# Redesigning a minibinder against asparagine synthase

Target, asparagine synthase: MARKRGGGPRWIATGKPIATPPPVPREEIDAAIADGLLIARFSAVLALKNRLIVSALRDDLPFDRDEAARAYSEVAGELAEEQERNAEHASELIQQVMSDPGVARHEHDYKSRDVELLVARRAVYSEVARRLRSDALEPEIVAEVVEEARTRAWDEISRELTARLDDTRRVEGLARDDDYARDRVERMRLLQELDLHDLAEGRRRQARRRSSR

Starting binder: DRRERVFELLRRIFRRMDRDDQTPNLAREMLEFLVEDMGFDPEEAIRIIRELLREFFDDPEEIFELLREVLR

Computed backbone of the complex, before any changes:
């Protein structure tokens, strides 16, 4: 490729067109969509779980599968709207990056790469939203989510009750379980290794709580 | 990067759903989700949860106690 030729018009021989960065590979977009769907389902299950716990413990209501399905529909809609807002925000950022020639002067094609990343993010948000809305209309998927949320609500209630009983009885049984004790020691060792990193980076006084309360 | 995307999404969930005395439960559920459903290595999943807690808590001692409770 050492020579440029005017096989056609001479300007065509001057080189390659303005380089457009390659689009994000489809495999990466598909993986991000799959991750987004897993996380969105996790969020929906948690939200529904919390509603079931409140219904059972505060309001003393029996489990109502049809009401749980309606609650899931509401939660799925809210999550899809969040994804749609994220897609709209990505479009706004694309417009910002595209509209400022001054930024392009200093960053040399940086602008084109940023746009391609934002386009990929927008595609992921849009597809996750579409699938959330579509899945919320599928009775088998709804039943699956409702049952998972019900199971998690039961597990959380049971764990809370067990923890209160253990506080009263001093955890004697758990301390004598060799497998449990070994697993706990290993988890604490990993935590201590991570804490040494924090101590090395310095200490911070409790300056202020996050305002997100 | 997968880790960064996942962290951002979990951060939004945590901000929306965390309640005062429910932090260890929520963090434990997220840790289990990262390992069991998303296939993260346990050590990496613990690091993600630790960084998540740093977004909402400033005191290293408080973060340590929360993580200890999660791993209990």
């Amino acid at each position: 490729m050492a020579r440029k030729r005017g096989g056609g018009p001479r300007w065509i021989a001057t080189g390659k067109p303005i380089a457009t960065p390659p689009p994000v590979p489809r495999e990466e977009i598909d993986a991000a969509i799959a991750d987004g769907l897993l996380i969105a389902r996790f969020s929906a299950v948690l939200a529904l779980k919390n509603r079931l716990i409140v219904s059972a413990l505060r309001d003393d209501l029996p489990f109502d599968r049809d009401e749980a399905a309606r609650a899931y529909s509401e939660v799925a809609g809210e999550l899809a709207e969040e994804q749609e807002r994220n897609a709209e925000h990505a479009s706004e950022l694309i417009q910002q990056v595209m509209s400022d020639p001054g930024v392009a002067r200093h960053e040399h094609d940086y602008k084109s790469r940023d746009v391609e990343l934002l386009v990929a993010r927008r595609a992921v948000y849009s597809e996750v939203a579409r699938r959330l809305r579509s899945d919320a209309l599928e009775p088998e998927i709804v039943a699956e989510v409702v049952e998972e949320a019900r199971t998690r609500a039961w597990d959380e209630i049971s764990r809370e009750l067990t923890a209160r009983l253990d506080d009263t009885r001093r955890v004697e049984g758990l301390a004598r379980d060799d497998d449990y004790a070994r697993d706990r020691v290993e988890r604490m060792r990993l935590l201590q290794e991570l804490d040494l990193h924090d101590l090395a980076e310095g200490r911070r006084r409790q300056a202020r709580r996050r305002s997100s309360r | 990067d997968r880790r960064e995307r996942v962290f951002e999404l979990l951060r939004r969930i945590f901000r929306r759903m965390d309640r005062d005395d429910q932090t260890p439960n929520l963090a434990r559920e997220m840790l289990e989700f990262l390992v069991e459903d998303m296939g993260f290595d346990p050590e990496e999943a613990i690091r993600i949860i630790r960084e998540l807690l740093r977004e909402f808590f400033d005191d290293p001692e408080e973060i340590f106690e929360l993580l200890r409770e999660v791993l209990r």

All structures and effects on binding here are computational predictions, not measurements.

## 1. F56L

In this binder, F56L reduces predicted binding. Neither side chain at this helix 3 position holds a steady target contact. The binder shifts, bringing its I13 against target F42 and its N25 into a hydrogen bond with target E156, but these gains don't explain the loss.

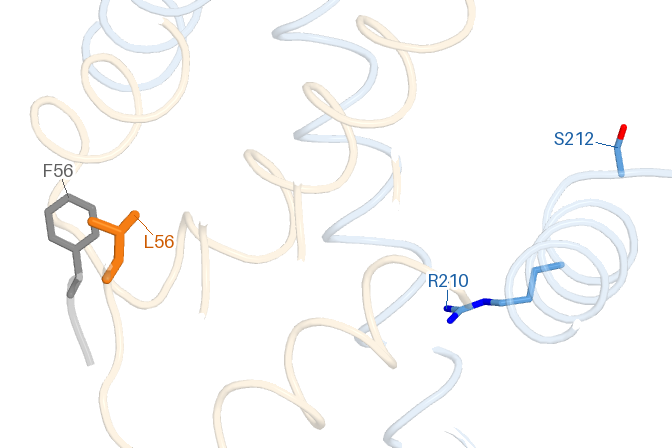
F56L, with the old side chain gray, the new one orange, and target R210 and S212 blue. Throughout, dashed lines are the polar contacts of just the one model drawn; only those that persist from model to model count as bonds in the text.

## 2. F33L+E55D

Against the current lead, still the starting binder, F33L+E55D is predicted to bind far worse. Binder F33, on helix 2, rests on target L38, I39 and F42, while binder E55 has no lasting contact. The variant cannot be placed reliably. Leucine may cover that hydrophobic patch poorly, though the substitutions aren't separated.

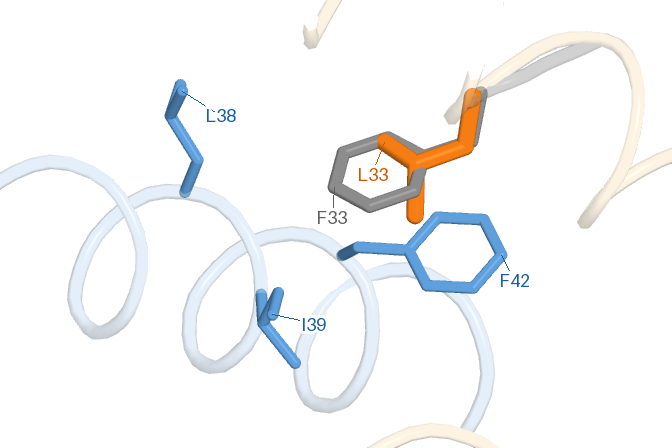
F33L overlaid on the earlier pose, with target L38, I39 and F42.

## 3. E29I+D37E+R54E+E55S

With E29I+D37E+R54E+E55S, the expectation is much weaker binding. Binder E29 lies against target F42 and L46 and forms a salt bridge with K49, which isoleucine cannot do. Binder D37 only grazes the target, and R54 and E55 make no steady contact. No convincing pose emerges, so blame cannot be assigned.

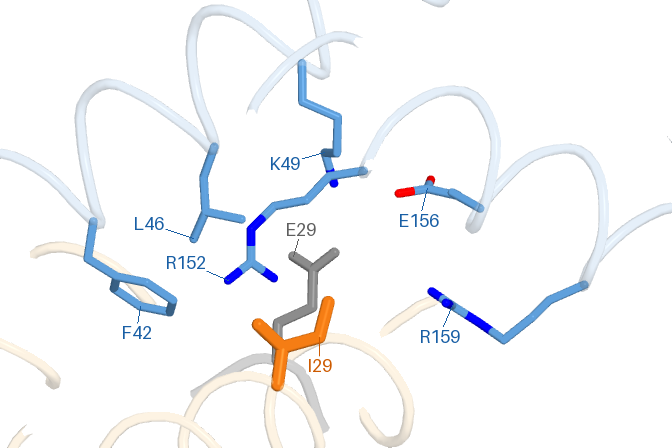
E29I with target F42, L46, K49 and E156.

## 4. R2N+L9I+F57W+F64M

Here R2N+L9I+F57W+F64M sharply reduces modelled binding. In the current lead, R2 pairs with target D35, L9 touches target I39 and F64 meets target L191, while F57 has no steady partner. Asparagine gives up the charge needed for that salt bridge, but without a dependable pose this is only one suspect.

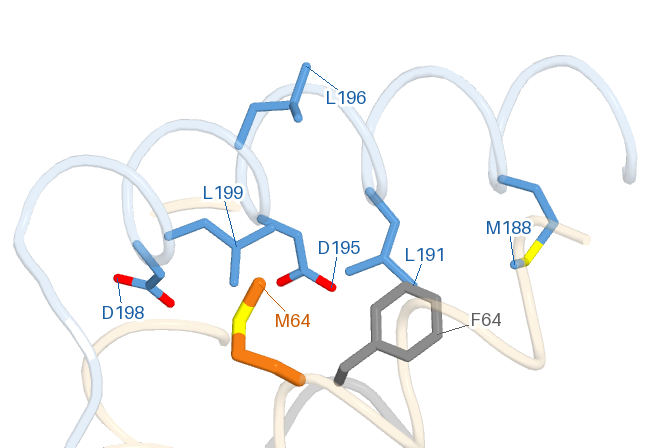
F64M overlaid on the earlier pose, with target M188, L191 and D195.

## 5. L9Q

L9Q is predicted to bind better and becomes the current lead. Glutamine keeps leucine's contact with target I39 as the binder shifts. Its polar tip may suit this part of helix 1, but no new contact accounts for the gain.

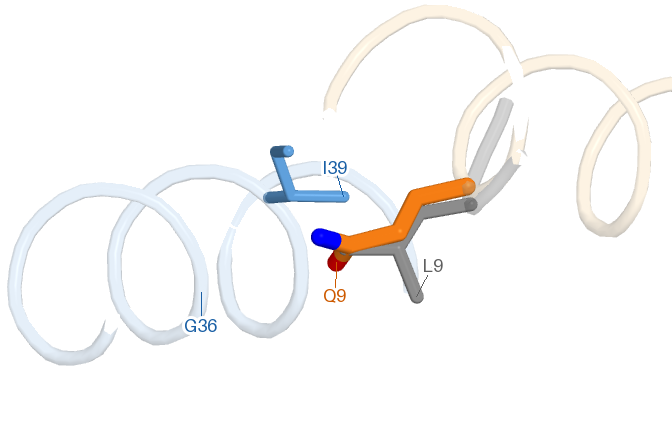
L9Q beside target G36 and I39.

## 6. M30Y

For M30Y, the prediction is much poorer binding. Tyrosine meets target F42 as methionine does, but the pose moves and binder L10 also reaches F42. A rigid, bulky ring probably fits here less comfortably than a flexible chain.

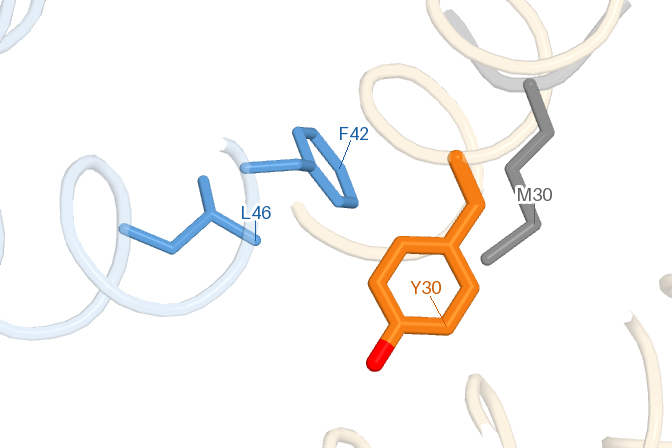
M30Y with target F42 and L46.

## 7. L26M+F33I

L26M+F33I greatly weakens computed binding. Binder M26 settles against target L46, which leucine only brushes, and binder I13 reaches target F42 in the altered pose. However, binder I33 keeps only F42, losing target L38 and I39. That reduced coverage may contribute.

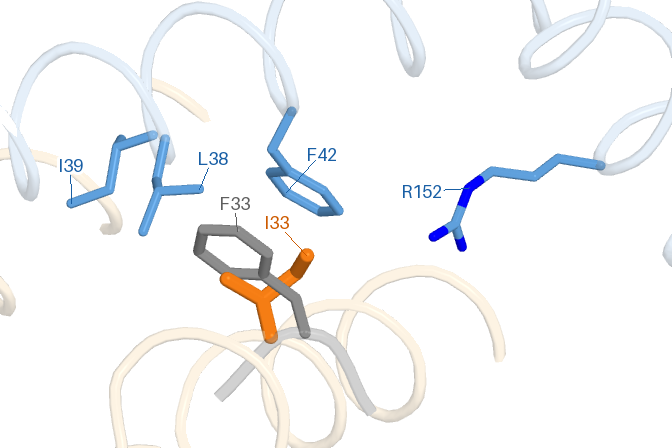
F33I with target L38, I39, F42 and R152.

## 8. R5V+I13E+R16E+D21Y

Compared with the current lead, R5V+I13E+R16E+D21Y is predicted to bind far worse. It removes the arginines that bridge binder position 5 to target D35 and position 16 to target E82. It also puts a charge where binder I13 meets target S43; binder D21 has no steady contact. Repulsion between the new E16 and target E82 is plausible, but there is no trustworthy pose to check.

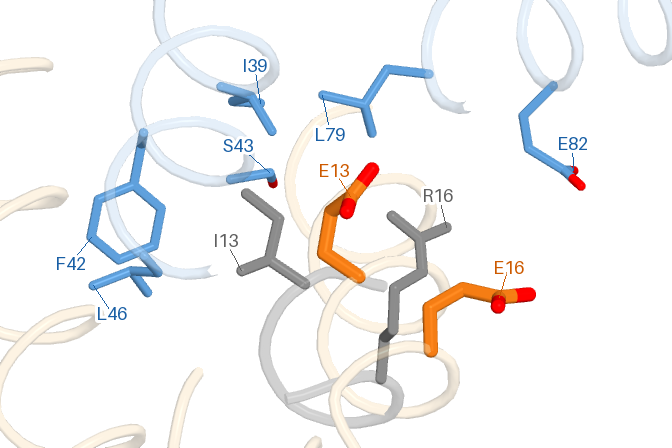
I13E and R16E with target F42, S43, L79 and E82.

## 9. F33I

With F33I alone, expected binding is worse. Target L38 and I39 are lost again, although the shifted binder brings I13 onto target F42 and L26 onto target L46. The broad phenylalanine ring seems to span a patch that isoleucine cannot. The drop is smaller than in design 7, suggesting that L26M adds harm there.

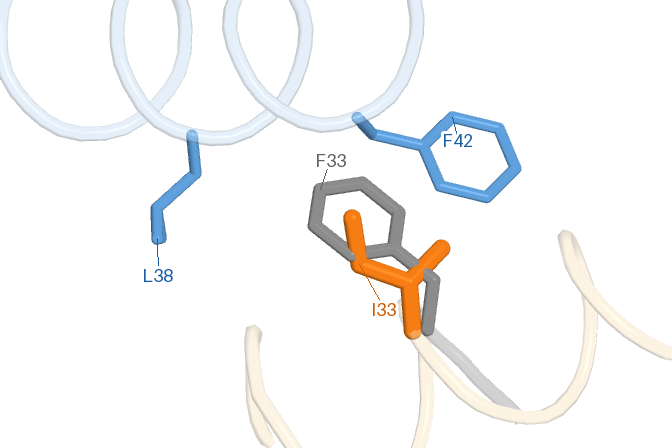
F33I with target L38 and F42, the old binder overlaid on the new pose.

## 10. E29M

E29M boosts predicted binding and joins L9Q in the current lead. As the pose adjusts, methionine retains target F42 and L46 and adds R152. The salt bridge to target K49 goes, but so does the like-charge approach to target E156. A neutral, flexible chain apparently suits this partly hydrophobic surface better.

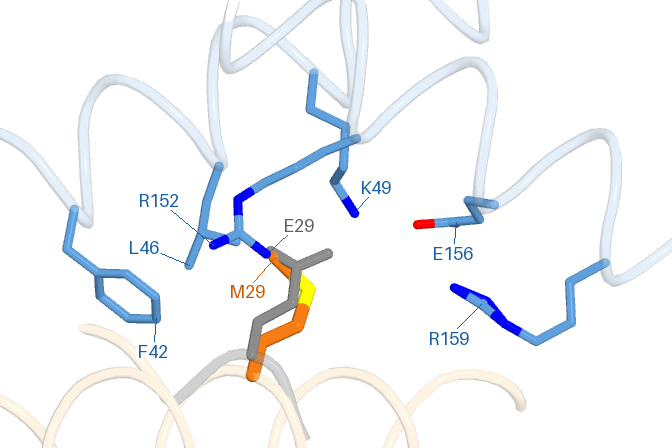
E29M among target F42, L46, K49, R152 and E156.

## 11. M29E+F33Y

Set against the current lead, M29E+F33Y has far worse computed binding. Binder E29 regains its bridge to target K49 and its proximity to E156, while losing L46 and R152. Binder Y33 hydrogen-bonds to the backbone of target L38 and touches L38 and F42, but no longer I39. Reversing a helpful substitution probably costs something, so tyrosine's share is unclear.

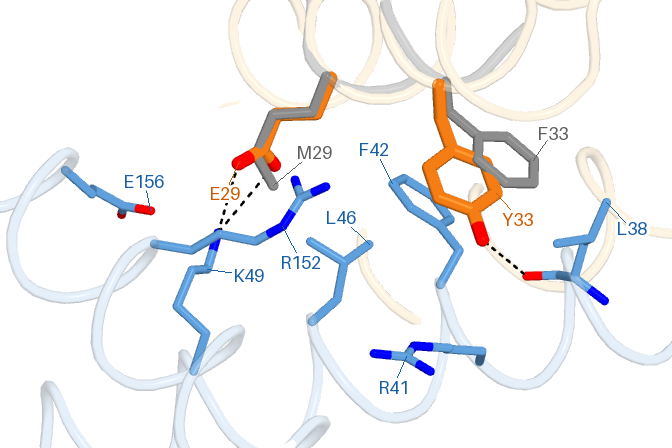
M29E+F33Y with target L38, F42, K49 and E156.

## 12. R5W

For R5W, the modelled result is weaker binding. Tryptophan lies across target D35, G36, I39 and V124 in a shifted pose, but arginine's salt bridge to D35 disappears. In this setting, the extra packing seems not to repay that loss.

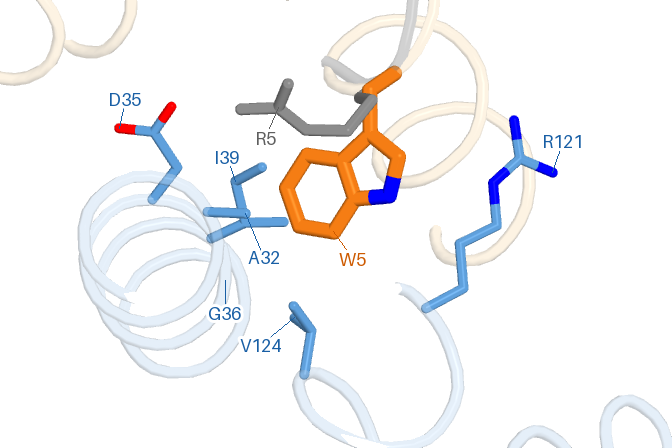
R5W with target D35, G36, I39 and V124.

## 13. R5W+M17N+D20G+F64E

Together, R5W+M17N+D20G+F64E improve predicted binding, and all are carried forward. Binder W5 touches the same residues as in design 12, plus target R121 and Y125, whose guanidinium and ring are good neighbours for an indole. Binder N17 keeps target L46, gives up packing against A47 and hydrogen-bonds through its own backbone to N50. Binder positions 20 and 64 have no steady contact in either design.

Elsewhere, binder I13 gains target F42 and binder V6 loses target I39. Since R5W alone hurts, the accompanying substitutions matter, perhaps by letting the ring seat differently, but none can be singled out.

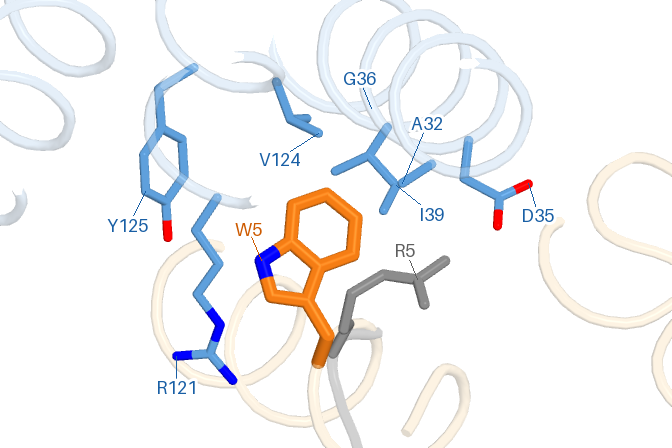
R5W with target D35, G36, R121, V124 and Y125.

## 14. R12S+I13V

R12S+I13V is predicted to bind better than the current lead and replaces it. Binder R12 only skims target N86 and Y125, whereas serine hydrogen-bonds to E82. Binder V13 keeps isoleucine's contacts with target F42 and S43. Meanwhile, binder W5 trades target I39 for packing and a backbone hydrogen bond at A32, and binder V6 recovers I39. The smaller pair may let helix 1 settle more snugly.

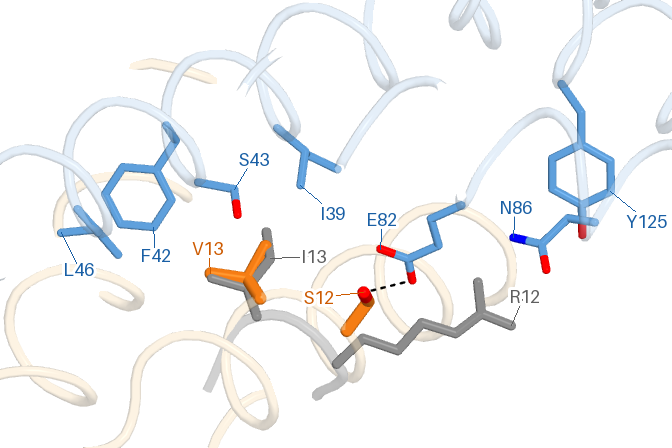
R12S+I13V with target F42, S43, E82 and N86.

## 15. E8D+N17H

With E8D+N17H, expected binding is about the same, so the current lead stays. The shorter binder D8 keeps the salt bridge to target R121 but loses Y125. Binder H17 still hydrogen-bonds to target S43 and packs against S43, L46 and A47, while dropping the hydrogen bonds to A47 and N50. Gains and losses may cancel.

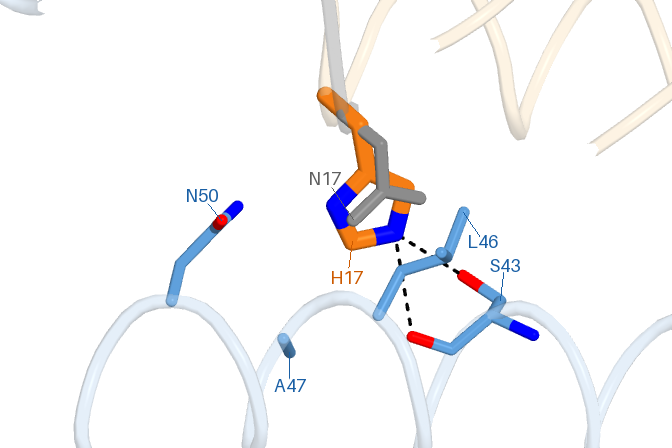
N17H with target S43, L46, A47 and N50.

## What the target wants

The best overall is design 14, which carries R5W+L9Q+R12S+I13V+M17N+D20G+E29M+F64E and is predicted to bind far better than the start, with a confidently modelled interface.

Final binder: DRREWVFEQLRSVFRRNDRGDQTPNLARMMLEFLVEDMGFDPEEAIRIIRELLREFFDDPEEIEELLREVLR

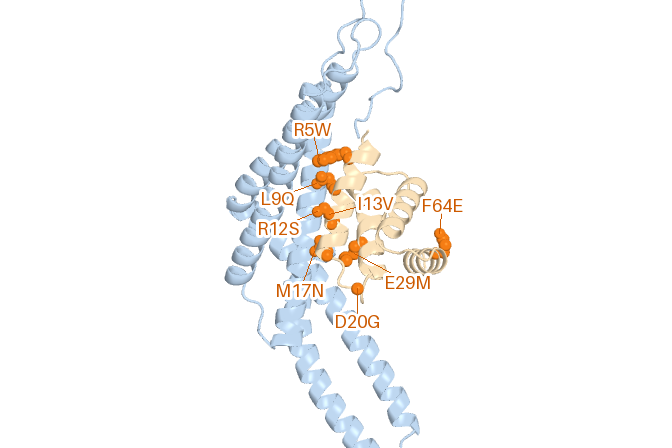
The final complex, with the target pale blue, the binder pale orange and the substituted side chains as orange spheres.

The predictions favor a hydrophobic face on binder helix 2 covering target L38, I39, F42 and L46. That means phenylalanine at 33 and flexible methionines at 29 and 30, supported by the untested binder M38.

On helix 1, they favor a mix of packing and polar contacts. Binder R2 pairs with target D35, binder R16 with target E78 and E82, and an acid at 8 with target R121. Binder Q9, S12 and N17 hydrogen-bond to target Q83, E82 and S43, respectively, while valines at 6 and 13 supply compact packing. Tryptophan at 5 is favored only alongside other substitutions.

The predictions argue against shrinking binder F33, putting tyrosine at 30 or treating the noncontacting F56 as freely replaceable. Removing binder R2 or reversing the charge of R16 also looks risky, though that evidence comes only from combined substitutions.